Client: The target is a MarR family transcriptional regulator from Rhizobiaceae.

Target sequence: MDRPASQRLLIQELLNFSRKLRAHFDALVRQKGLTLPRVRVLYTLLAEDGQTQKALADELEIETPTLVRLLDSMEEQGLIERRALKTDRRAKQIFMTSTGAAVAAEMSVFADHFRDRLLVGMIDGDINGGLAMVRHLLDRLVDMGEGAPDRE

Starting minibinder: DDDDDDDDDDFERAILGQILIALYIIVKRAIREGKSPEEVREAIQEFLGFLSPDFKEVAKKLLERIKGMSIEEIIEFLQKAIDKHQGFLGFQ

Modelled complex:
Amino acid sequence: MDRPASQRLLIQELLNFSRKLRAHFDALVRQKGLTLPRVRVLYTLLAEDGQTQKALADELEIETPTLVRLLDSMEEQGLIERRALKTDRRAKQIFMTSTGAAVAAEMSVFADHFRDRLLVGMIDGDINGGLAMVRHLLDRLVDMGEGAPDRE
Amino acid sequence: DDDDDDDDDDFERAILGQILIALYIIVKRAIREGKSPEEVREAIQEFLGFLSPDFKEVAKKLLERIKGMSIEEIIEFLQKAIDKHQGFLGFQ
Repeated sequence: MDRPASQRLLIQELLNFSRKLRAHFDALVRQKGLTLPRVRVLYTLLAEDGQTQKALADELEIETPTLVRLLDSMEEQGLIERRALKTDRRAKQIFMTSTGAAVAAEMSVFADHFRDRLLVGMIDGDINGGLAMVRHLLDRLVDMGEGAPDRE
Repeated sequence: DDDDDDDDDDFERAILGQILIALYIIVKRAIREGKSPEEVREAIQEFLGFLSPDFKEVAKKLLERIKGMSIEEIIEFLQKAIDKHQGFLGFQ
């Protein structure tokens, strides 16, 4: 296979994998009476609790008004709470409740178990190589999307 | 020599590891917010009480292990347990 053909196939298969992976997680999350966006909020807060609404919207790549409606629903369900900073009342921080943390912990266990089963048979070299490739592609997309000046 | 239940041990360890991480976050936040020791214990019980049946046995063991500990002792216990599990996971 020549280089241009391999490049096209690589991108096509990454997209295919991403779509199928999300379909698997969406089906599981619905079984728990949740939605994938809500679980993603909890995962992000498990990694870093107390993020602002703006930072969280940026991390999840959704628009702020969409996130606000999602957080309203999650707060009504007792999964999160919002607090204004004493030093800046305009900057609201998002925290998990004990219930939200329990949901996040359980979904994390399932995600870890699924990942371990998905990656069966891969050696460390394959995993590290794949990680390096994906990180490079993501870095390239950031540079291309920010409209950075030419660095020639 | 005895590797008979490695899969079950790995799954139980993964459950324990994620529960310990989430619990540590809850406790540290409660302390940062100035919550009383009783309020911290209530947050711990609330978190563990919302876990599904598959996780309840691990939760009961954790409650028994921290029963009678001060909040400071609980933090030290959680930190040591997380370090142990992260070190173990690093060899997988």

Consultant: Every structure and binding outcome here is a computed prediction, with no measured affinity behind it.

Client: Could Ile19→Gln give the binder a tighter predicted hold on the target?

Consultant: No, a looser one. The mutation makes a hydrophobic position in the binder's first helix polar. Neither version settles into a reliable placement on the target, so contacts cannot explain the drop.

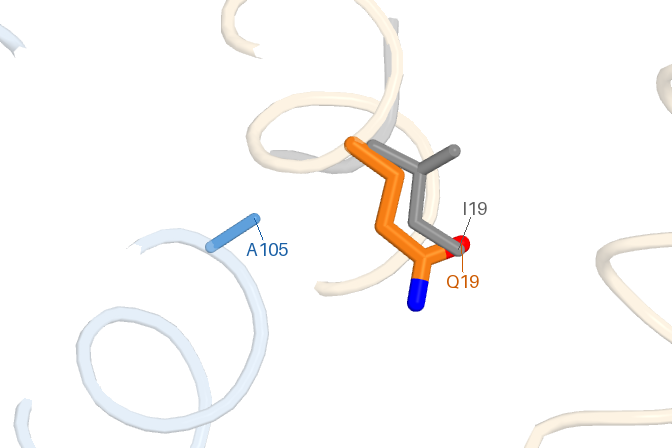
Ile19→Gln near target Ala105, with the old side chain gray, the new one orange and target residues blue. Dashes in these pictures mark polar contacts in a single prediction; a bond that most other predictions lack is treated as absent in the text.

Client: How does predicted binding shift, if at all, with Phe47→Tyr + Leu51→Trp?

Consultant: It shifts downward. Both side chains grow, one in the second helix and one in the following loop. The docking remains uncertain, and neither mutation can be blamed alone.

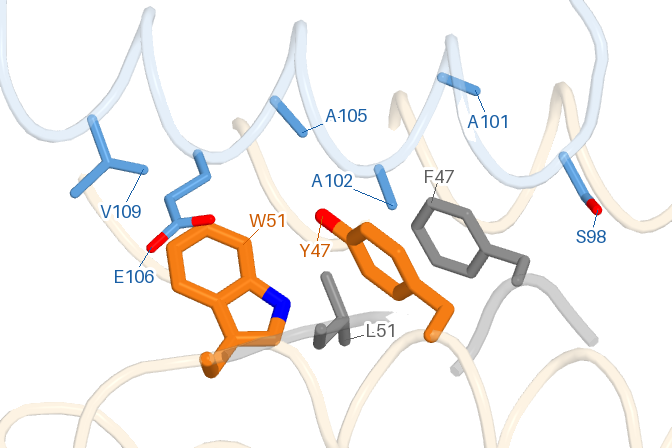
Phe47→Tyr + Leu51→Trp, with target Ser98, Ala101, Ala102, Ala105, Glu106 and Val109.

Client: Would the Arg29→Lys variant be expected to bind less well than the current lead?

Consultant: No, about as well. This first-helix position keeps its positive charge, and there are no dependable contacts to compare.

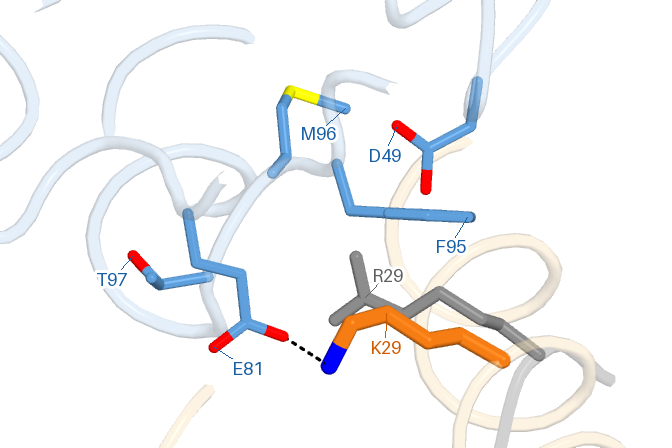
Arg29→Lys, with target Asp49, Glu81, Phe95, Met96 and Thr97.

Client: Could Glu33→Gln + Phe50→Ile tighten the hold?

Consultant: No, the modelled hold stays similar. The first helix loses a negative charge and the second an aromatic ring, but where the binder sits is still unclear.

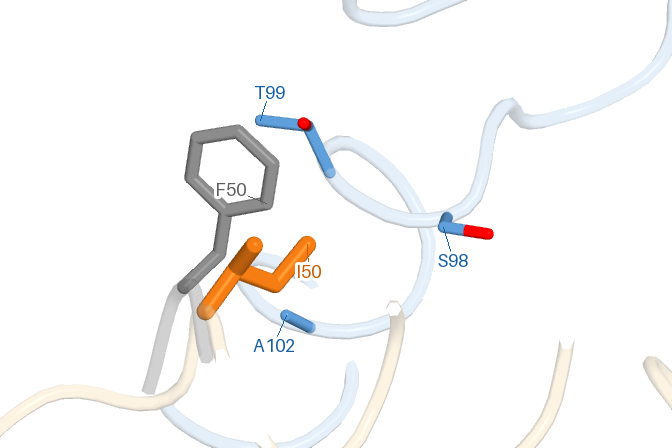
Phe50→Ile, with target Ser98, Thr99 and Ala102.

Client: Can you tell me how binding shifts with Ile26→Asp + Arg29→Asp?

Consultant: Downward, in the prediction. Neighboring turns of the first helix become acidic, which might destabilize it. Without a trustworthy pose, that is only a guess.

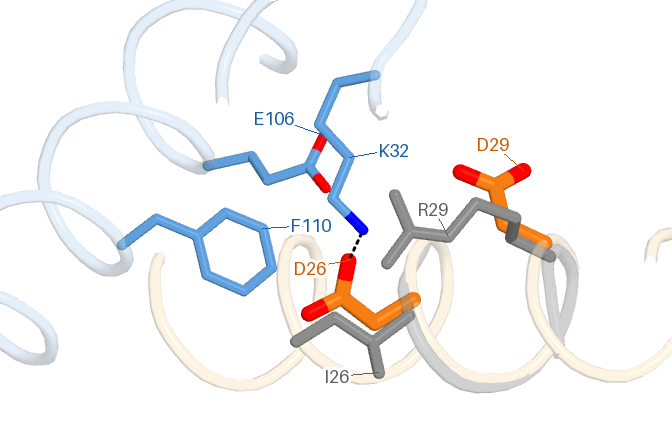
Ile26→Asp + Arg29→Asp, with the old binder laid onto the new pose beside target Lys32, Glu106 and Phe110.

Client: Would Ser52→His bind less well than the current lead?

Consultant: Yes, it is predicted to bind less well. A ring replaces a small hydroxyl side chain in the loop after the second helix. No firm contacts are available to show why that hurts.

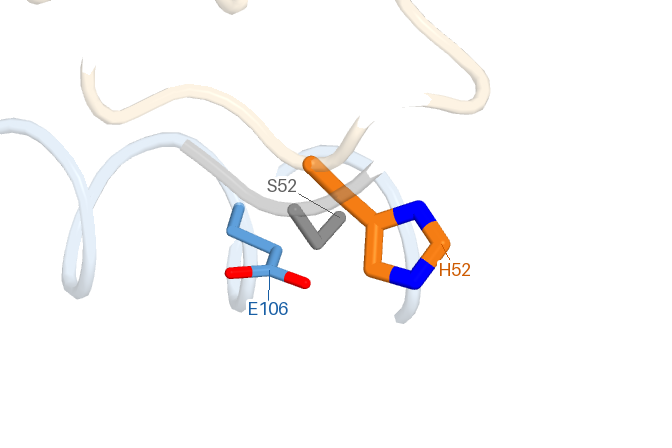
Ser52→His beside target Glu106.

Client: Might Ile26→Val + Leu51→Phe give a tighter hold?

Consultant: No, the computed hold is much the same. Both positions stay hydrophobic, the helix residue shrinking and the loop residue growing, and the placement stays unresolved. The starting design remains the current lead.

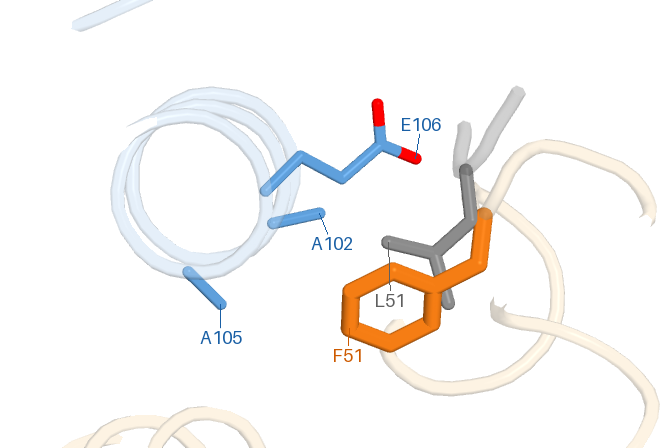
Leu51→Phe, with target Ala102, Ala105 and Glu106.

Client: Which way does binding shift, if at all, with Ile25→Val?

Consultant: It is predicted to shift upward, and this becomes the current lead. The binder now has a credible pose, with Val25 in its first helix resting against Asp49 in a target loop. Valine is one carbon smaller and may let the helix seat more closely, though there is no reliable earlier pose for comparison.

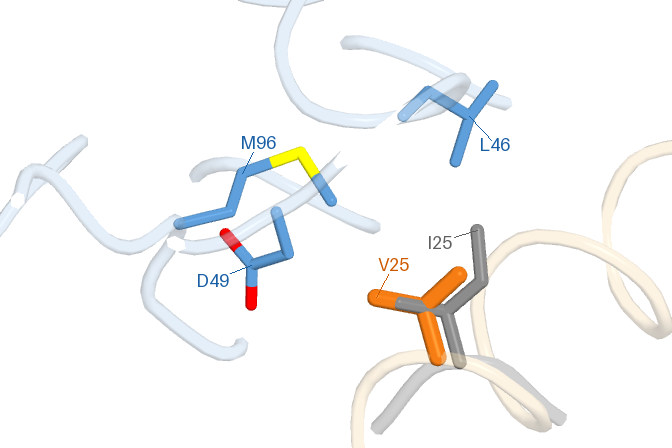
Ile25→Val, with target Leu46, Asp49 and Met96.

Client: Would adding Ala22→Leu leave it binding less well?

Consultant: Yes, far less well in the model. Binder Ala22, a helical turn from Val25, lies against target Ala101, and with leucine the pose becomes uncertain again. Facing alanines let helices approach closely, so the larger side chain probably wedges them apart.

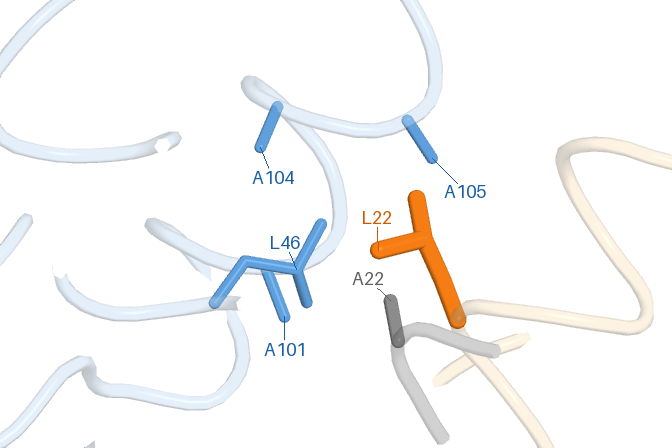
Ala22→Leu, with target Leu46, Ala101, Ala104 and Ala105.

Client: Could Phe11→Glu + Arg29→Gln give a tighter hold?

Consultant: Yes, a tighter predicted hold, and both carry forward. Early in the binder's first helix, Phe11 has no lasting contact, whereas Glu11 hydrogen-bonds to target His113. Farther along, Arg29 has a salt bridge to target Glu81, a hydrogen bond to the Met96 backbone and packing against Phe95. Gln29 keeps only the packing in this model. The new bond may outweigh those losses, but the trial cannot separate the mutations.

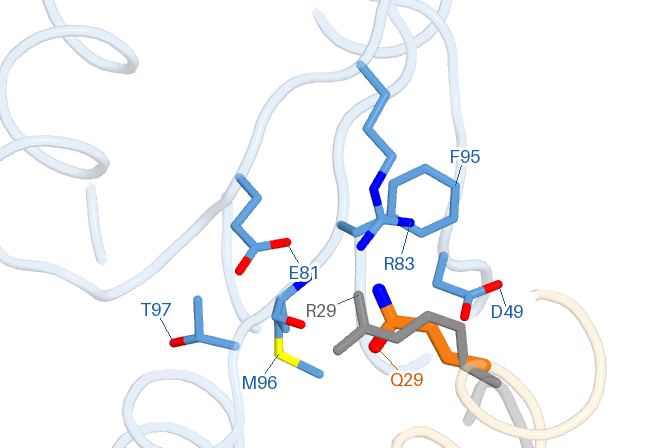
Arg29→Gln, with target Asp49, Glu81, Arg83, Phe95, Met96 and Thr97.

Client: Can you say how binding shifts with Phe47→Met?

Consultant: The prediction shifts upward, making this the current lead. From the second helix, Phe47 touches target Ala101 and Ala102. Met47 keeps those contacts and reaches Ser98, while binder Ala22 gains contact with target Ala105. A flexible chain probably fits these small residues better than a rigid ring does.

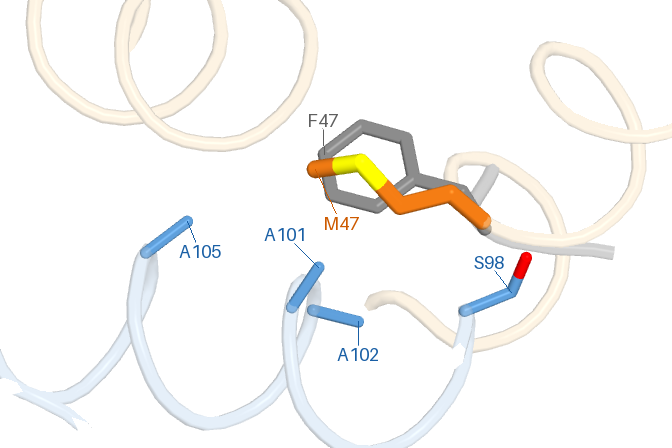
Phe47→Met, with target Ser98, Ala101, Ala102 and Ala105.

Client: Would Phe55→Val bind less well than the current lead?

Consultant: Yes, predicted binding is far weaker. Either residue, in the third helix, touches target Glu106 and Val109. Elsewhere, though, binder Ala22 loses target Ala105, and binder Phe50 loses target Ser98. The ring's bulk may brace the binder in a way valine cannot, so Phe55 stays.

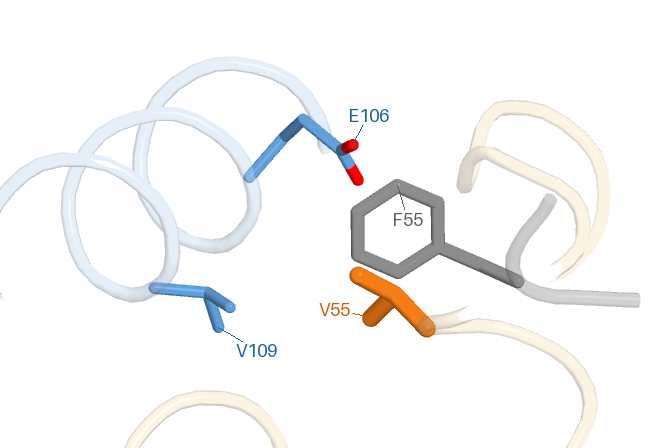
Phe55→Val, with target Glu106 and Val109.

Client: Could Ile15→Val give the binder a firmer hold?

Consultant: No, the expected hold stays similar. Both side chains reach from the first helix to target Val109, so the extra carbon seems dispensable for this hydrophobic contact. The current lead keeps Ile15.

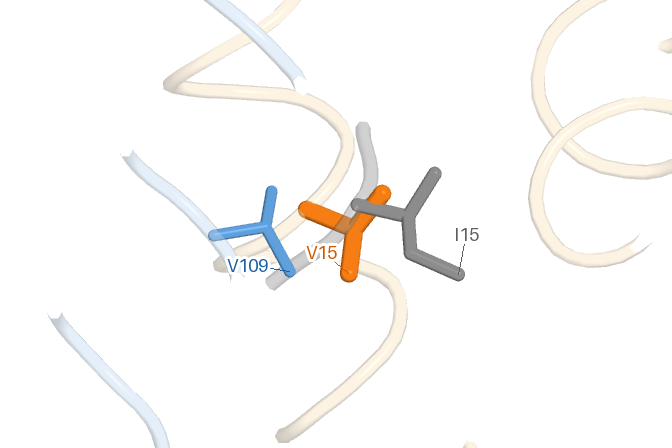
Ile15→Val beside target Val109.

Client: How does binding shift, if at all, with Gln18→Met?

Consultant: Sharply downward, by prediction. Gln18, in the first helix, sits against target Ser108 and Val109 and hydrogen-bonds to Asp112. Methionine preserves the packing but has no amide to donate that bond, which likely leaves the aspartate short of a partner. A new contact between binder Phe91 and target Ala111 does not make up the loss.

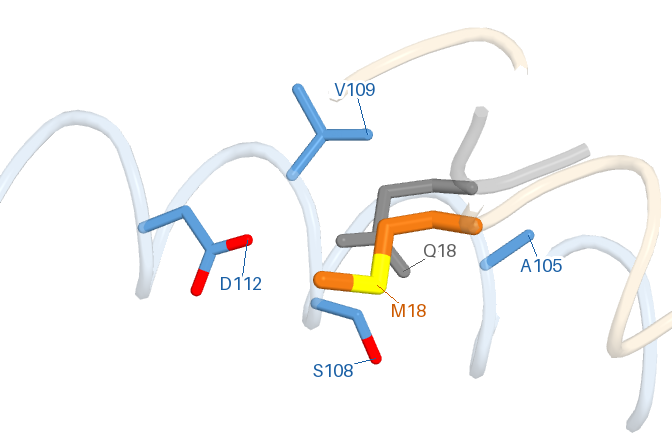
Gln18→Met, with target Ala105, Ser108, Val109 and Asp112.

Client: Would Ala14→Arg bind less well than the current lead?

Consultant: No, it is predicted to bind better, and it is kept. Ala14, in the first helix, makes no consistent contact. Arg14 stretches along target Val109, Asp112 and His113 and forms a salt bridge with Asp116, so its length and positive charge both appear to suit this acidic patch. Binder Glu46 also gains a hydrogen bond to target Ser98.

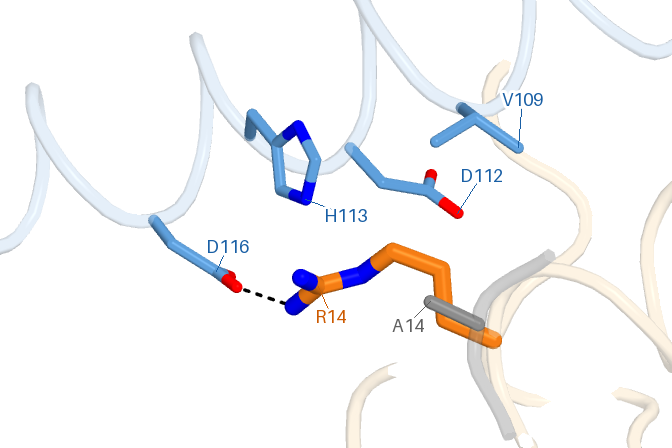
Ala14→Arg, with target Val109, Asp112, His113 and Asp116.

Client: Which design is best overall?

Consultant: The one combining Phe11→Glu + Ala14→Arg + Ile25→Val + Arg29→Gln + Phe47→Met. It has a confidently modelled interface and is predicted to bind far better than the start.

Final sequence: DDDDDDDDDDEERRILGQILIALYVIVKQAIREGKSPEEVREAIQEMLGFLSPDFKEVAKKLLERIKGMSIEEIIEFLQKAIDKHQGFLGFQ

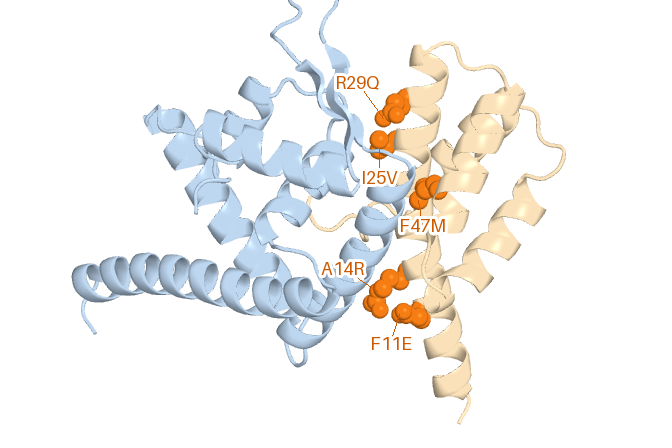
The whole final complex, with the target pale blue, the binder pale orange and side chains that differ from the start as orange spheres.

Client: What does this target want from a binder?

Consultant: The predictions favor close packing along the target helix from Ser98 to Asp116, with polar partners for its charged residues. Toward the Asp116 end, that means a long, positive side chain at binder position 14 and a hydrogen-bond donor at 18 for target Asp112. Binder Glu11 pairs with target His113, though its benefit is not isolated.

The middle favors hydrophobic residues of the appropriate size: small alanine at binder position 22, flexible methionine at 47, bulky phenylalanine at 55, and isoleucine or valine at 15. Valine is favored at 25, where it ends up against target Leu46, Asp49 and Met96.

Other contacts in the final model have less support from the trials. Binder Ile26, Phe50 and Leu51 add packing, while Glu46 and Ser52 hydrogen-bond to target Ser98 and Glu106, respectively. Binder Gln29 touches target Phe95 and now bonds to the Met96 backbone. Binder Arg32 forms a salt bridge with target Asp49, as does binder Glu33 with target Arg83.

Above all, the predictions argue against adding bulk at binder position 22, shrinking the ring at 55 to valine, or trading the amide at 18 for a hydrophobic chain.